# Tuning a nanobody against a GIY-YIG domain protein

Our target is a GIY-YIG domain-containing protein from a Marinimicrobia bacterium: MNSWFVYLLVTEEGQTYVGATVDPDRRLRQHNGLIVGGARATAARVGQGLVWRRMCYVSGFPDNHAALQFEWRWKSLSRKKDLQGLDPVSRRMEALQQLLALDRPTSRAEPYSSYEGEGPVVHWE

Our starting binder is a nanobody of 124 residues: EVQLVESGGGVVQPGGSLRLSCAASGFTISEYIMYWYRQAAGIERELIASISLGGLTNYVDSVKGRFTISRDNSENTMYLQMNSLRAEDTGLYYCAALPKRLRAGTPPEGNYYWGQGTLVTVSS

Computed backbone of the complex, before any changes:
């Protein structure tokens, strides 16, 4: 069974982080510094007393390659000029909506319709 | 039938306050991300606030510190408390709901339930 997820974390001050993992709950603990293995960017906010909370995760990827293509495109779309007027969380949310409306995350990726099952499914929390 | 009904809009002087309500029927708001959007004349609808299923709130910079989004799951209603209103806050305010599960391939407009809007006018 594939178990790859792409996720969005936010802080109460509106910082965001997008990543991919096989275990979203363990990964969240890593980002919050409760266990080793977080990222520099997320650890910096924990050092400021902030807490990361998962806003959503995306399931339905056949392998890590598909998840990483989705993650990359989500980050890329978040930086587009048409979203520059939005706060960071709103940028991530709009970028995700645009990404879901495509037939594939990148031009070289397999289309979502070729995935087994439902394809990518977003689970908001 | 699924419905979102906004209320609480009106005319207020700059510096004043209003509280908007968004009552949902046909679905349980605890299963949705809830949003407030506003639309000034001649401009695209803009997101101004959101509240996640877990209660995490977010605001665009122009309203941060002045507006507060909240929800009451027992009343199936979302609120927007608007303080220190400015002329620039004038517009039609919509609530919207996004299901907690969202499949790829669905057109973005089709993912939301929308209210009809309530008008807020800030004028001296």
């Amino acid at each position: 069974m594939n178990s790859w997820f792409v996720y969005l974390l936010v802080t109460e001050e509106g910082q965001t982080y997008v990543g991919a993992t096989v275990d979203p709950d363990r990964r969240l603990r890593q980002h919050n510094g409760l266990i080793v293995g977080g990222a520099r960017a997320t650890a910096a906010r924990v050092g400021q007393g902030l807490v990361w909370r998962r806003m959503c995760y995306v399931s339905g990827f056949p392998d890590n390659h598909a998840a990483l293509q989705f993650e990359w495109r989500w980050k890329s779309l978040s930086r587009k000029k048409d979203l520059q007027g939005l706060d960071p969380v709103s940028r991530r949310m709009e970028a995700l909506q645009q990404l879901l409306a495509l037939d594939r995350p990148t031009s070289r990726a397999e289309p979502y319709s070729s995935y087994e099952g439902e394809g990518p499914v977003v689970h908001w929390e | 039938e699924v419905q979102l009904v906004e209320s609480g809009g009106g005319v207020v002087q700059p510096g004043g306050s209003l509280r908007l309500s968004c009552a949902a029927s046909g679905f349980t708001i605890s299963e949705y991300i809830m949003y407030w959007y506003r639309q000034a004349a001649g401009i695209e609808r803009e997101l101004i606030a959101s509240i996640s299923l877990g209660g995490l709130t977010n605001y665009v910079d122009s309203v941060k510190g002045r507006f507060t989004i909240s929800r009451d799951n027992s009343e199936n209603t979302m609120y927007l408390q608007m303080n220190s209103l400015r002329a620039e806050d004038t517009g039609l305010y919509y609530c919207a709901a996004l299901p907690k599960r969202l499949r790829a391939g669905t057109p973005p407009e089709g993912n939301y339930y929308w209210g009809q809007g309530t008008l807020v006018t800030v004028s001296s």

The site takes in the target's C-terminal strand, V121 to W124, and the last residue, E125. Nearby are a helical face carrying V89, M93, Q97 and L100, and further strand residues including V10, R53 and M55.

Every structure and ranking here comes from computation, and no affinity has been measured. We number each chain sequentially, without an antibody numbering scheme. Each step modifies the current lead, meaning the best design so far, and is compared with it.

## Side chains in CDR2 and CDR3

We begin with L56Y in the binder's CDR2. The starting design cannot be placed reliably on the target, so we cannot say what this leucine touches. The variant ranks about the same. Its placement is uncertain too, and we keep the leucine.

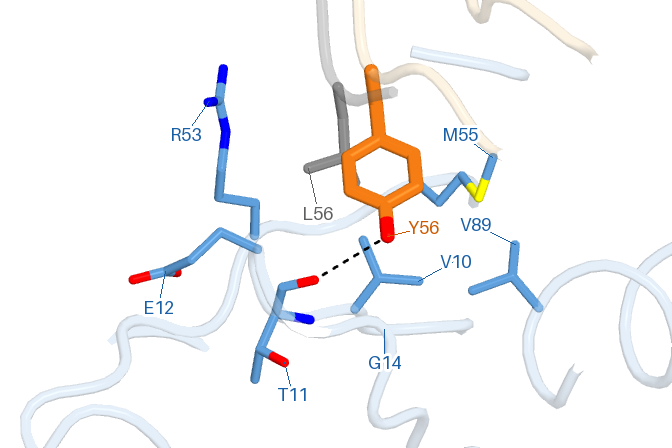
Binder mutation L56Y, with the old side chain in gray, the new one in orange and target residues including V10, R53 and M55 in blue. In every panel, a dashed line is a polar contact in that particular model; some don't hold up in repeat predictions, and the text doesn't count them.

Next, L102M swaps a CDR3 leucine, whose partners are likewise unknown, for the more flexible methionine. The ranking hardly moves. No clear binding mode emerges, and the starting design remains the current lead.

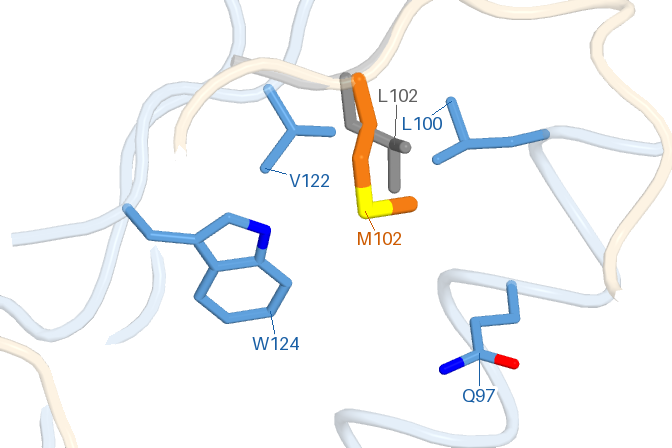
L102M with target Q97, L100, V122 and W124.

In the same loop, K100H replaces a long, positively charged side chain with a mostly neutral ring. It underperforms in silico. Neither version has dependable contacts that could tell us why.

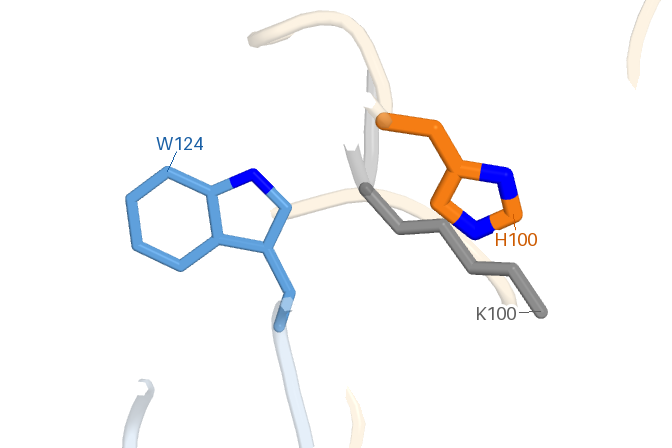
K100H beside target W124.

L98Y puts a tyrosine near the start of CDR3, where we again have no contacts to assign to the leucine. The design ranks worse. The ring may be too bulky, but without a trustworthy complex that is a guess.

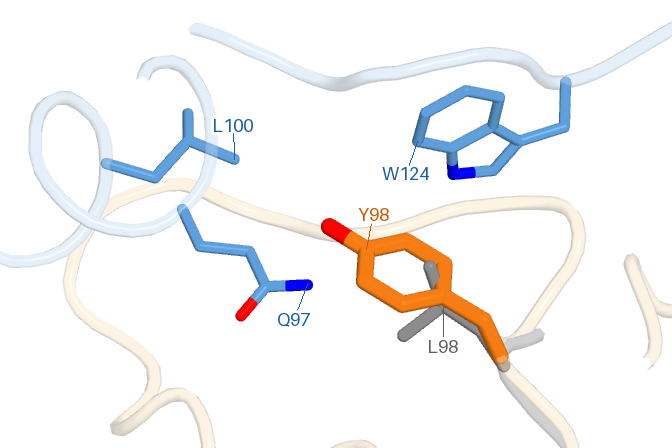
L98Y with target Q97, L100 and W124.

Now L102Y makes the same exchange further along the loop. This variant outperforms the start in silico and becomes the current lead, giving us an interface we can read. Binder Y102 hydrogen-bonds to target Q97 and W124 and rests against both, as well as L100 and V122. Its backbone also pairs with that of V122. A side chain that suits this largely nonpolar patch may help CDR3 settle along the target strand.

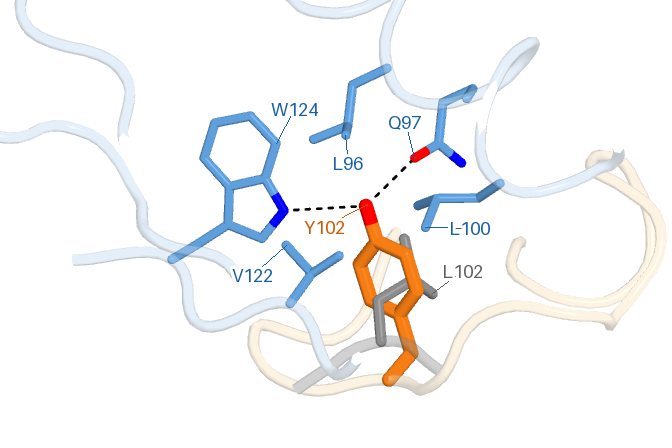
L102Y among target L96, Q97, L100, V122 and W124.

## Along the target helix

The step A104V/Y112L changes two CDR3 residues. Binder A104 nestles against target L100, Y112 and P120, with a backbone hydrogen bond to P120, while the binder's own Y112 lies against target Q97. The pair ranks far worse, and the complex is no longer well defined. Valine may crowd a space sized for alanine, though losing the tyrosine ring could also be responsible.

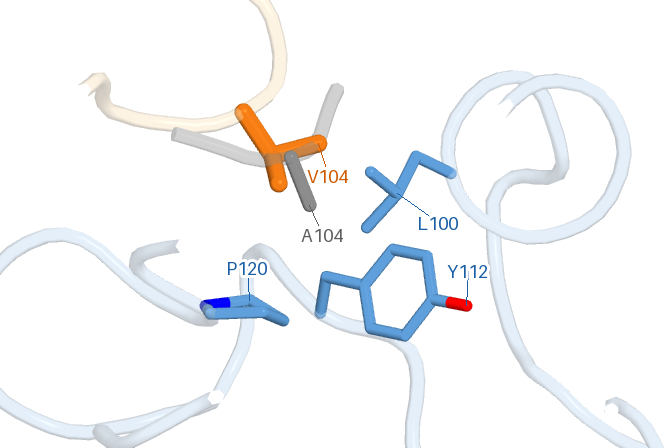
A104V with target L100, Y112 and P120.

Over in CDR2, N58L replaces an asparagine that touches target V89. It underperforms badly in silico, with no reliable placement. Leucine might seem a natural partner for valine, so the result suggests that the polar amide matters here.

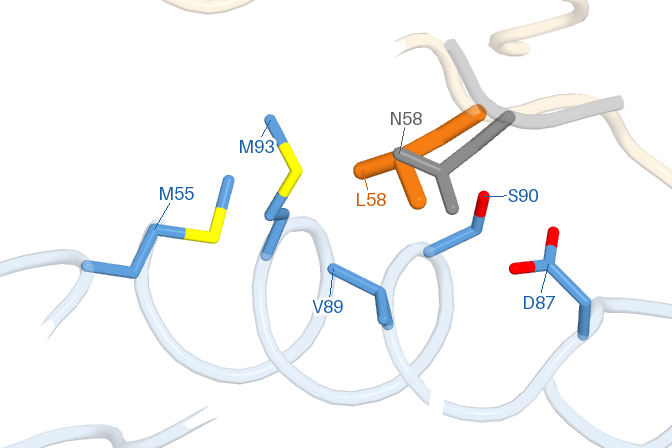
N58L with target D87, V89, S90 and M93.

## CDR2 and the target's loop residues

L53I shifts the branch point of a CDR2 side chain that leans on target W124 and E125. The ranking is essentially unchanged. Isoleucine reaches the same partners and apparently does the same job, so the current lead keeps its leucine.

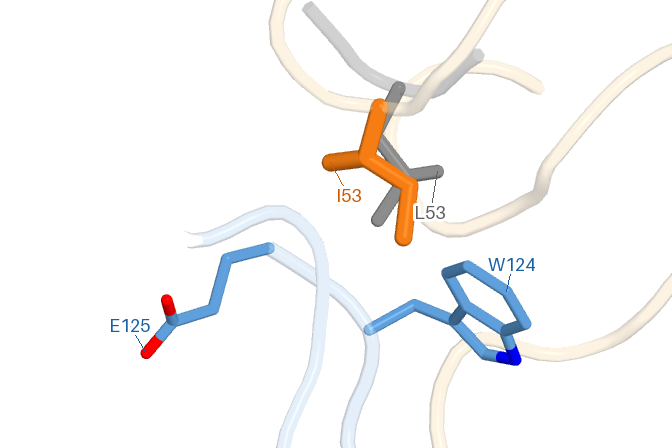
L53I beside target W124 and E125.

Y59K/N111S alters the rim of the interface, where binder Y59 in CDR2 grazes target D87 and binder N111 in CDR3 just brushes target Q97. The combination ranks worse, and its docking becomes uncertain. Such light contacts explain little. Either residue might instead support the nanobody's own shape.

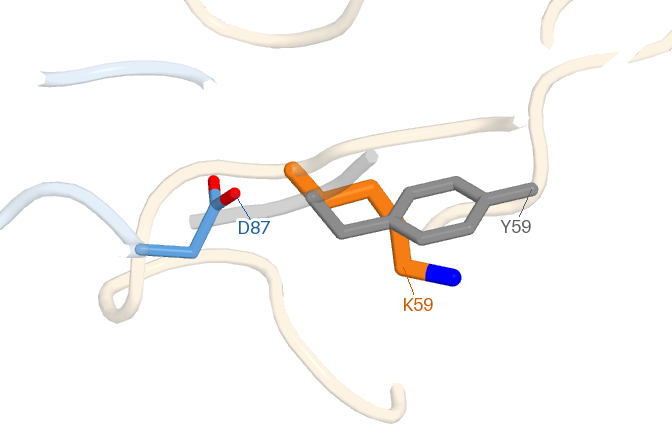
Y59K near target D87.

With L53K, a positive charge replaces the leucine lying against target W124 and E125. The variant ranks far worse. We might have expected a salt bridge to E125, but no dependable complex appears. Since isoleucine is tolerated, this position probably needs a branched hydrophobic side chain.

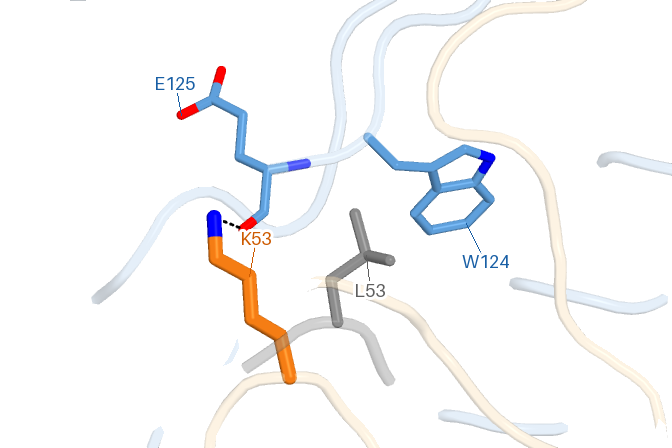
L53K beside target W124 and E125.

## The strand edge and its surroundings

Now consider Y32H/Y102I. Binder Y32, in CDR1, has no consistent partner on the target. Binder Y102 contacts target Q97, L100, V122 and W124, hydrogen-bonding to Q97 and W124. The double mutant ranks better, and we carry both mutations forward.

At binder I102, only the backbone bond to target V122 remains, and binder R101 loses a hydrogen bond to target H123. Meanwhile CDR2 gains hydrogen bonds: S52 to the backbone of target E125, the G54 backbone to target R53, and N58 to target D87. The tyrosine's side-chain contacts therefore look dispensable. Isoleucine favors extended backbones and may help the binder seat differently, but we cannot separate its effect from that of Y32H.

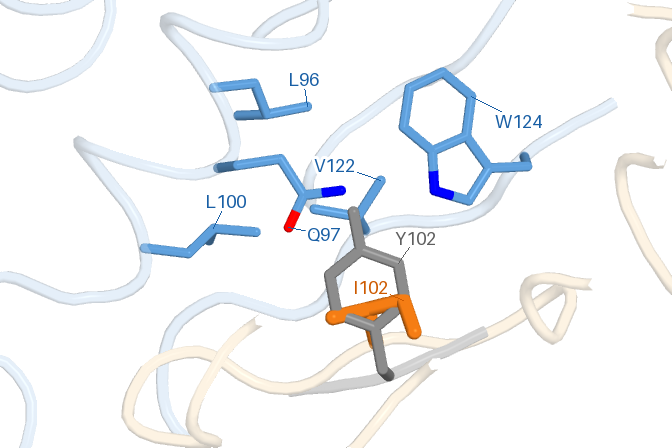
Y102I among target L96, Q97, L100, V122 and W124.

N58S shortens the CDR2 asparagine that now bonds to target D87 and touches V89. In silico it underperforms by a wide margin, leaving no clear binding mode. Serine is polar but may fall short of D87. Together with N58L, this suggests that both reach and polarity are needed.

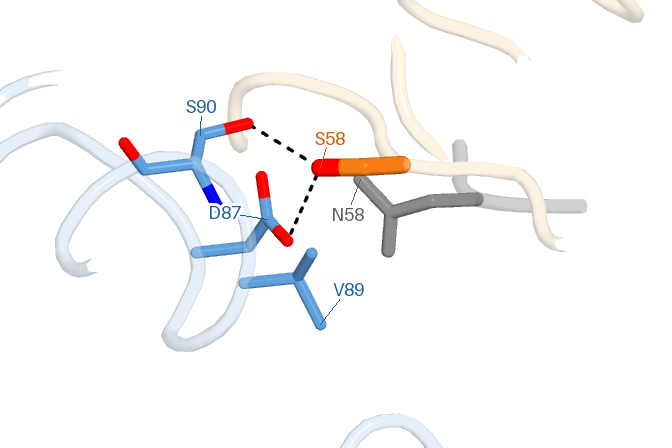
N58S with target D87, V89 and S90.

G54E adds an acidic side chain to the CDR2 glycine whose backbone bonds to target R53. This design ranks worse. Binder E54 makes a backbone bond with target E125, but it loses the bond to R53 and forms no salt bridge in return. The turn may depend on glycine's flexibility.

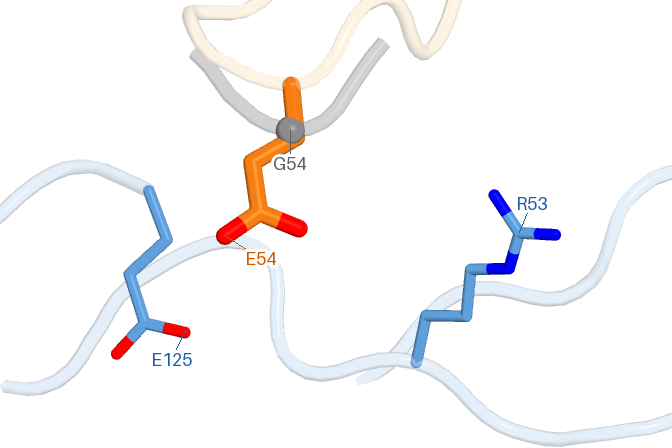
G54E with target R53 and E125.

L56R/P99D introduces a charge into both CDR2 and CDR3. Binder L56 sits against target V10 and R53, and binder P99 only skims target W124. The result ranks far worse and cannot be docked with confidence. Arginine could be repelled by target R53, or losing proline could loosen CDR3; this step cannot distinguish the two.

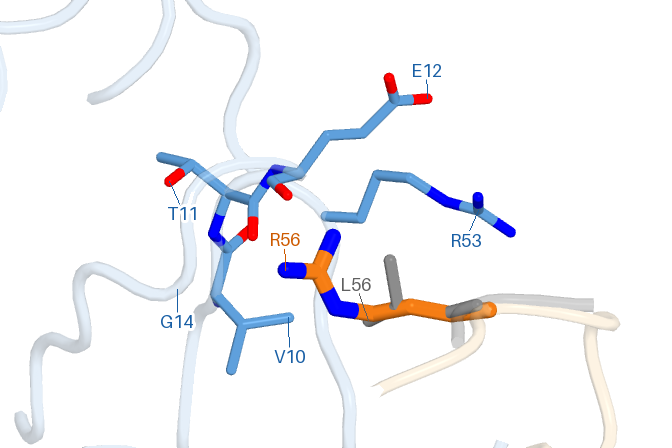
L56R, overlaid on the earlier design's pose, with target residues including V10, E12 and R53.

## Around target W124 and E125

In CDR1, I33M replaces an isoleucine touching target W124 with a longer, unbranched side chain. It strongly outperforms the current lead in silico and takes its place. Methionine contacts the same tryptophan, while binder Y35 loses its contact with target M93. Those changes do not explain so large a gain, although a flexible, sulfur-containing chain may fit the indole ring more closely.

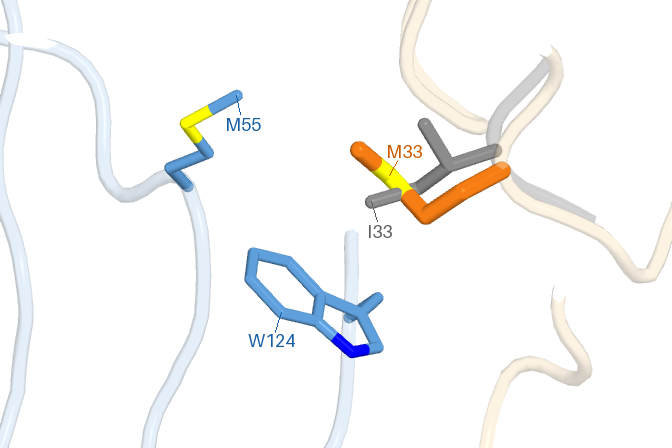
I33M with target M55 and W124.

S52Y puts a large ring where a small CDR2 serine hydrogen-bonds to the backbone of target E125. The variant ranks far worse, and its position on the target becomes unclear. Tyrosine also has a hydroxyl, but probably holds it too far out and crowds the interface.

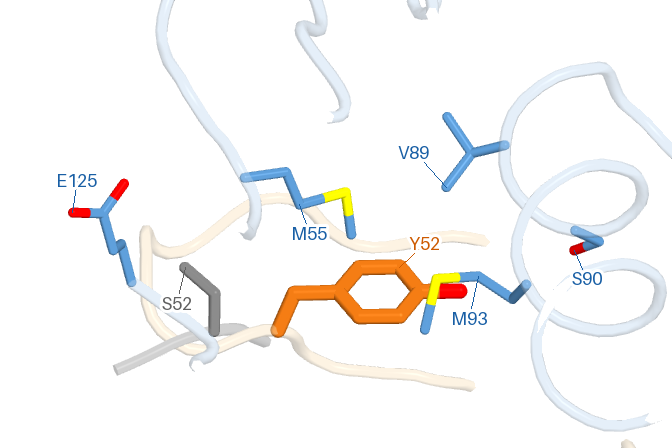
S52Y with target M55, V89, M93 and E125.

## The whole interface

The best design overall comes from the I33M step. It carries Y32H/I33M/L102I relative to the start and ranks far better than that design.

Here is its sequence: EVQLVESGGGVVQPGGSLRLSCAASGFTISEHMMYWYRQAAGIERELIASISLGGLTNYVDSVKGRFTISRDNSENTMYLQMNSLRAEDTGLYYCAALPKRIRAGTPPEGNYYWGQGTLVTVSS

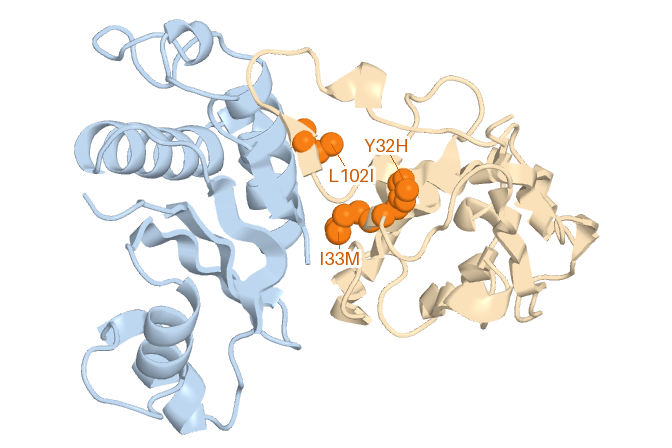
The final complex, with the target in pale blue, the binder in pale orange and the side chains changed by Y32H/I33M/L102I as orange spheres.

So what does this target want? The predictions favor a CDR3 that runs along its C-terminal strand, with the backbones of binder K100, I102 and A104 bonding to target W124, V122 and P120, respectively. Binder G105 adds a backbone bond to target L100, and binder R101 forms a salt bridge with target E118. At binder position 102, tyrosine ranks above leucine, and isoleucine paired with H32 ranks higher still.

Around target W124, the models favor aliphatic binder side chains: methionine at 33, leucine or isoleucine at 53, and leucine at 98. In CDR2 they prefer a small serine at 52, glycine at 54, and asparagine at 58, which reaches target D87 and S90. Binder L56 covers target V10, R53 and M55.

The predictions argue against tyrosine at binder positions 52 and 98, lysine at 53, glutamate at 54, leucine or serine at 58, and histidine at 100. They also disfavor A104V/Y112L, Y59K/N111S and L56R/P99D, although we can judge those mutations only as pairs.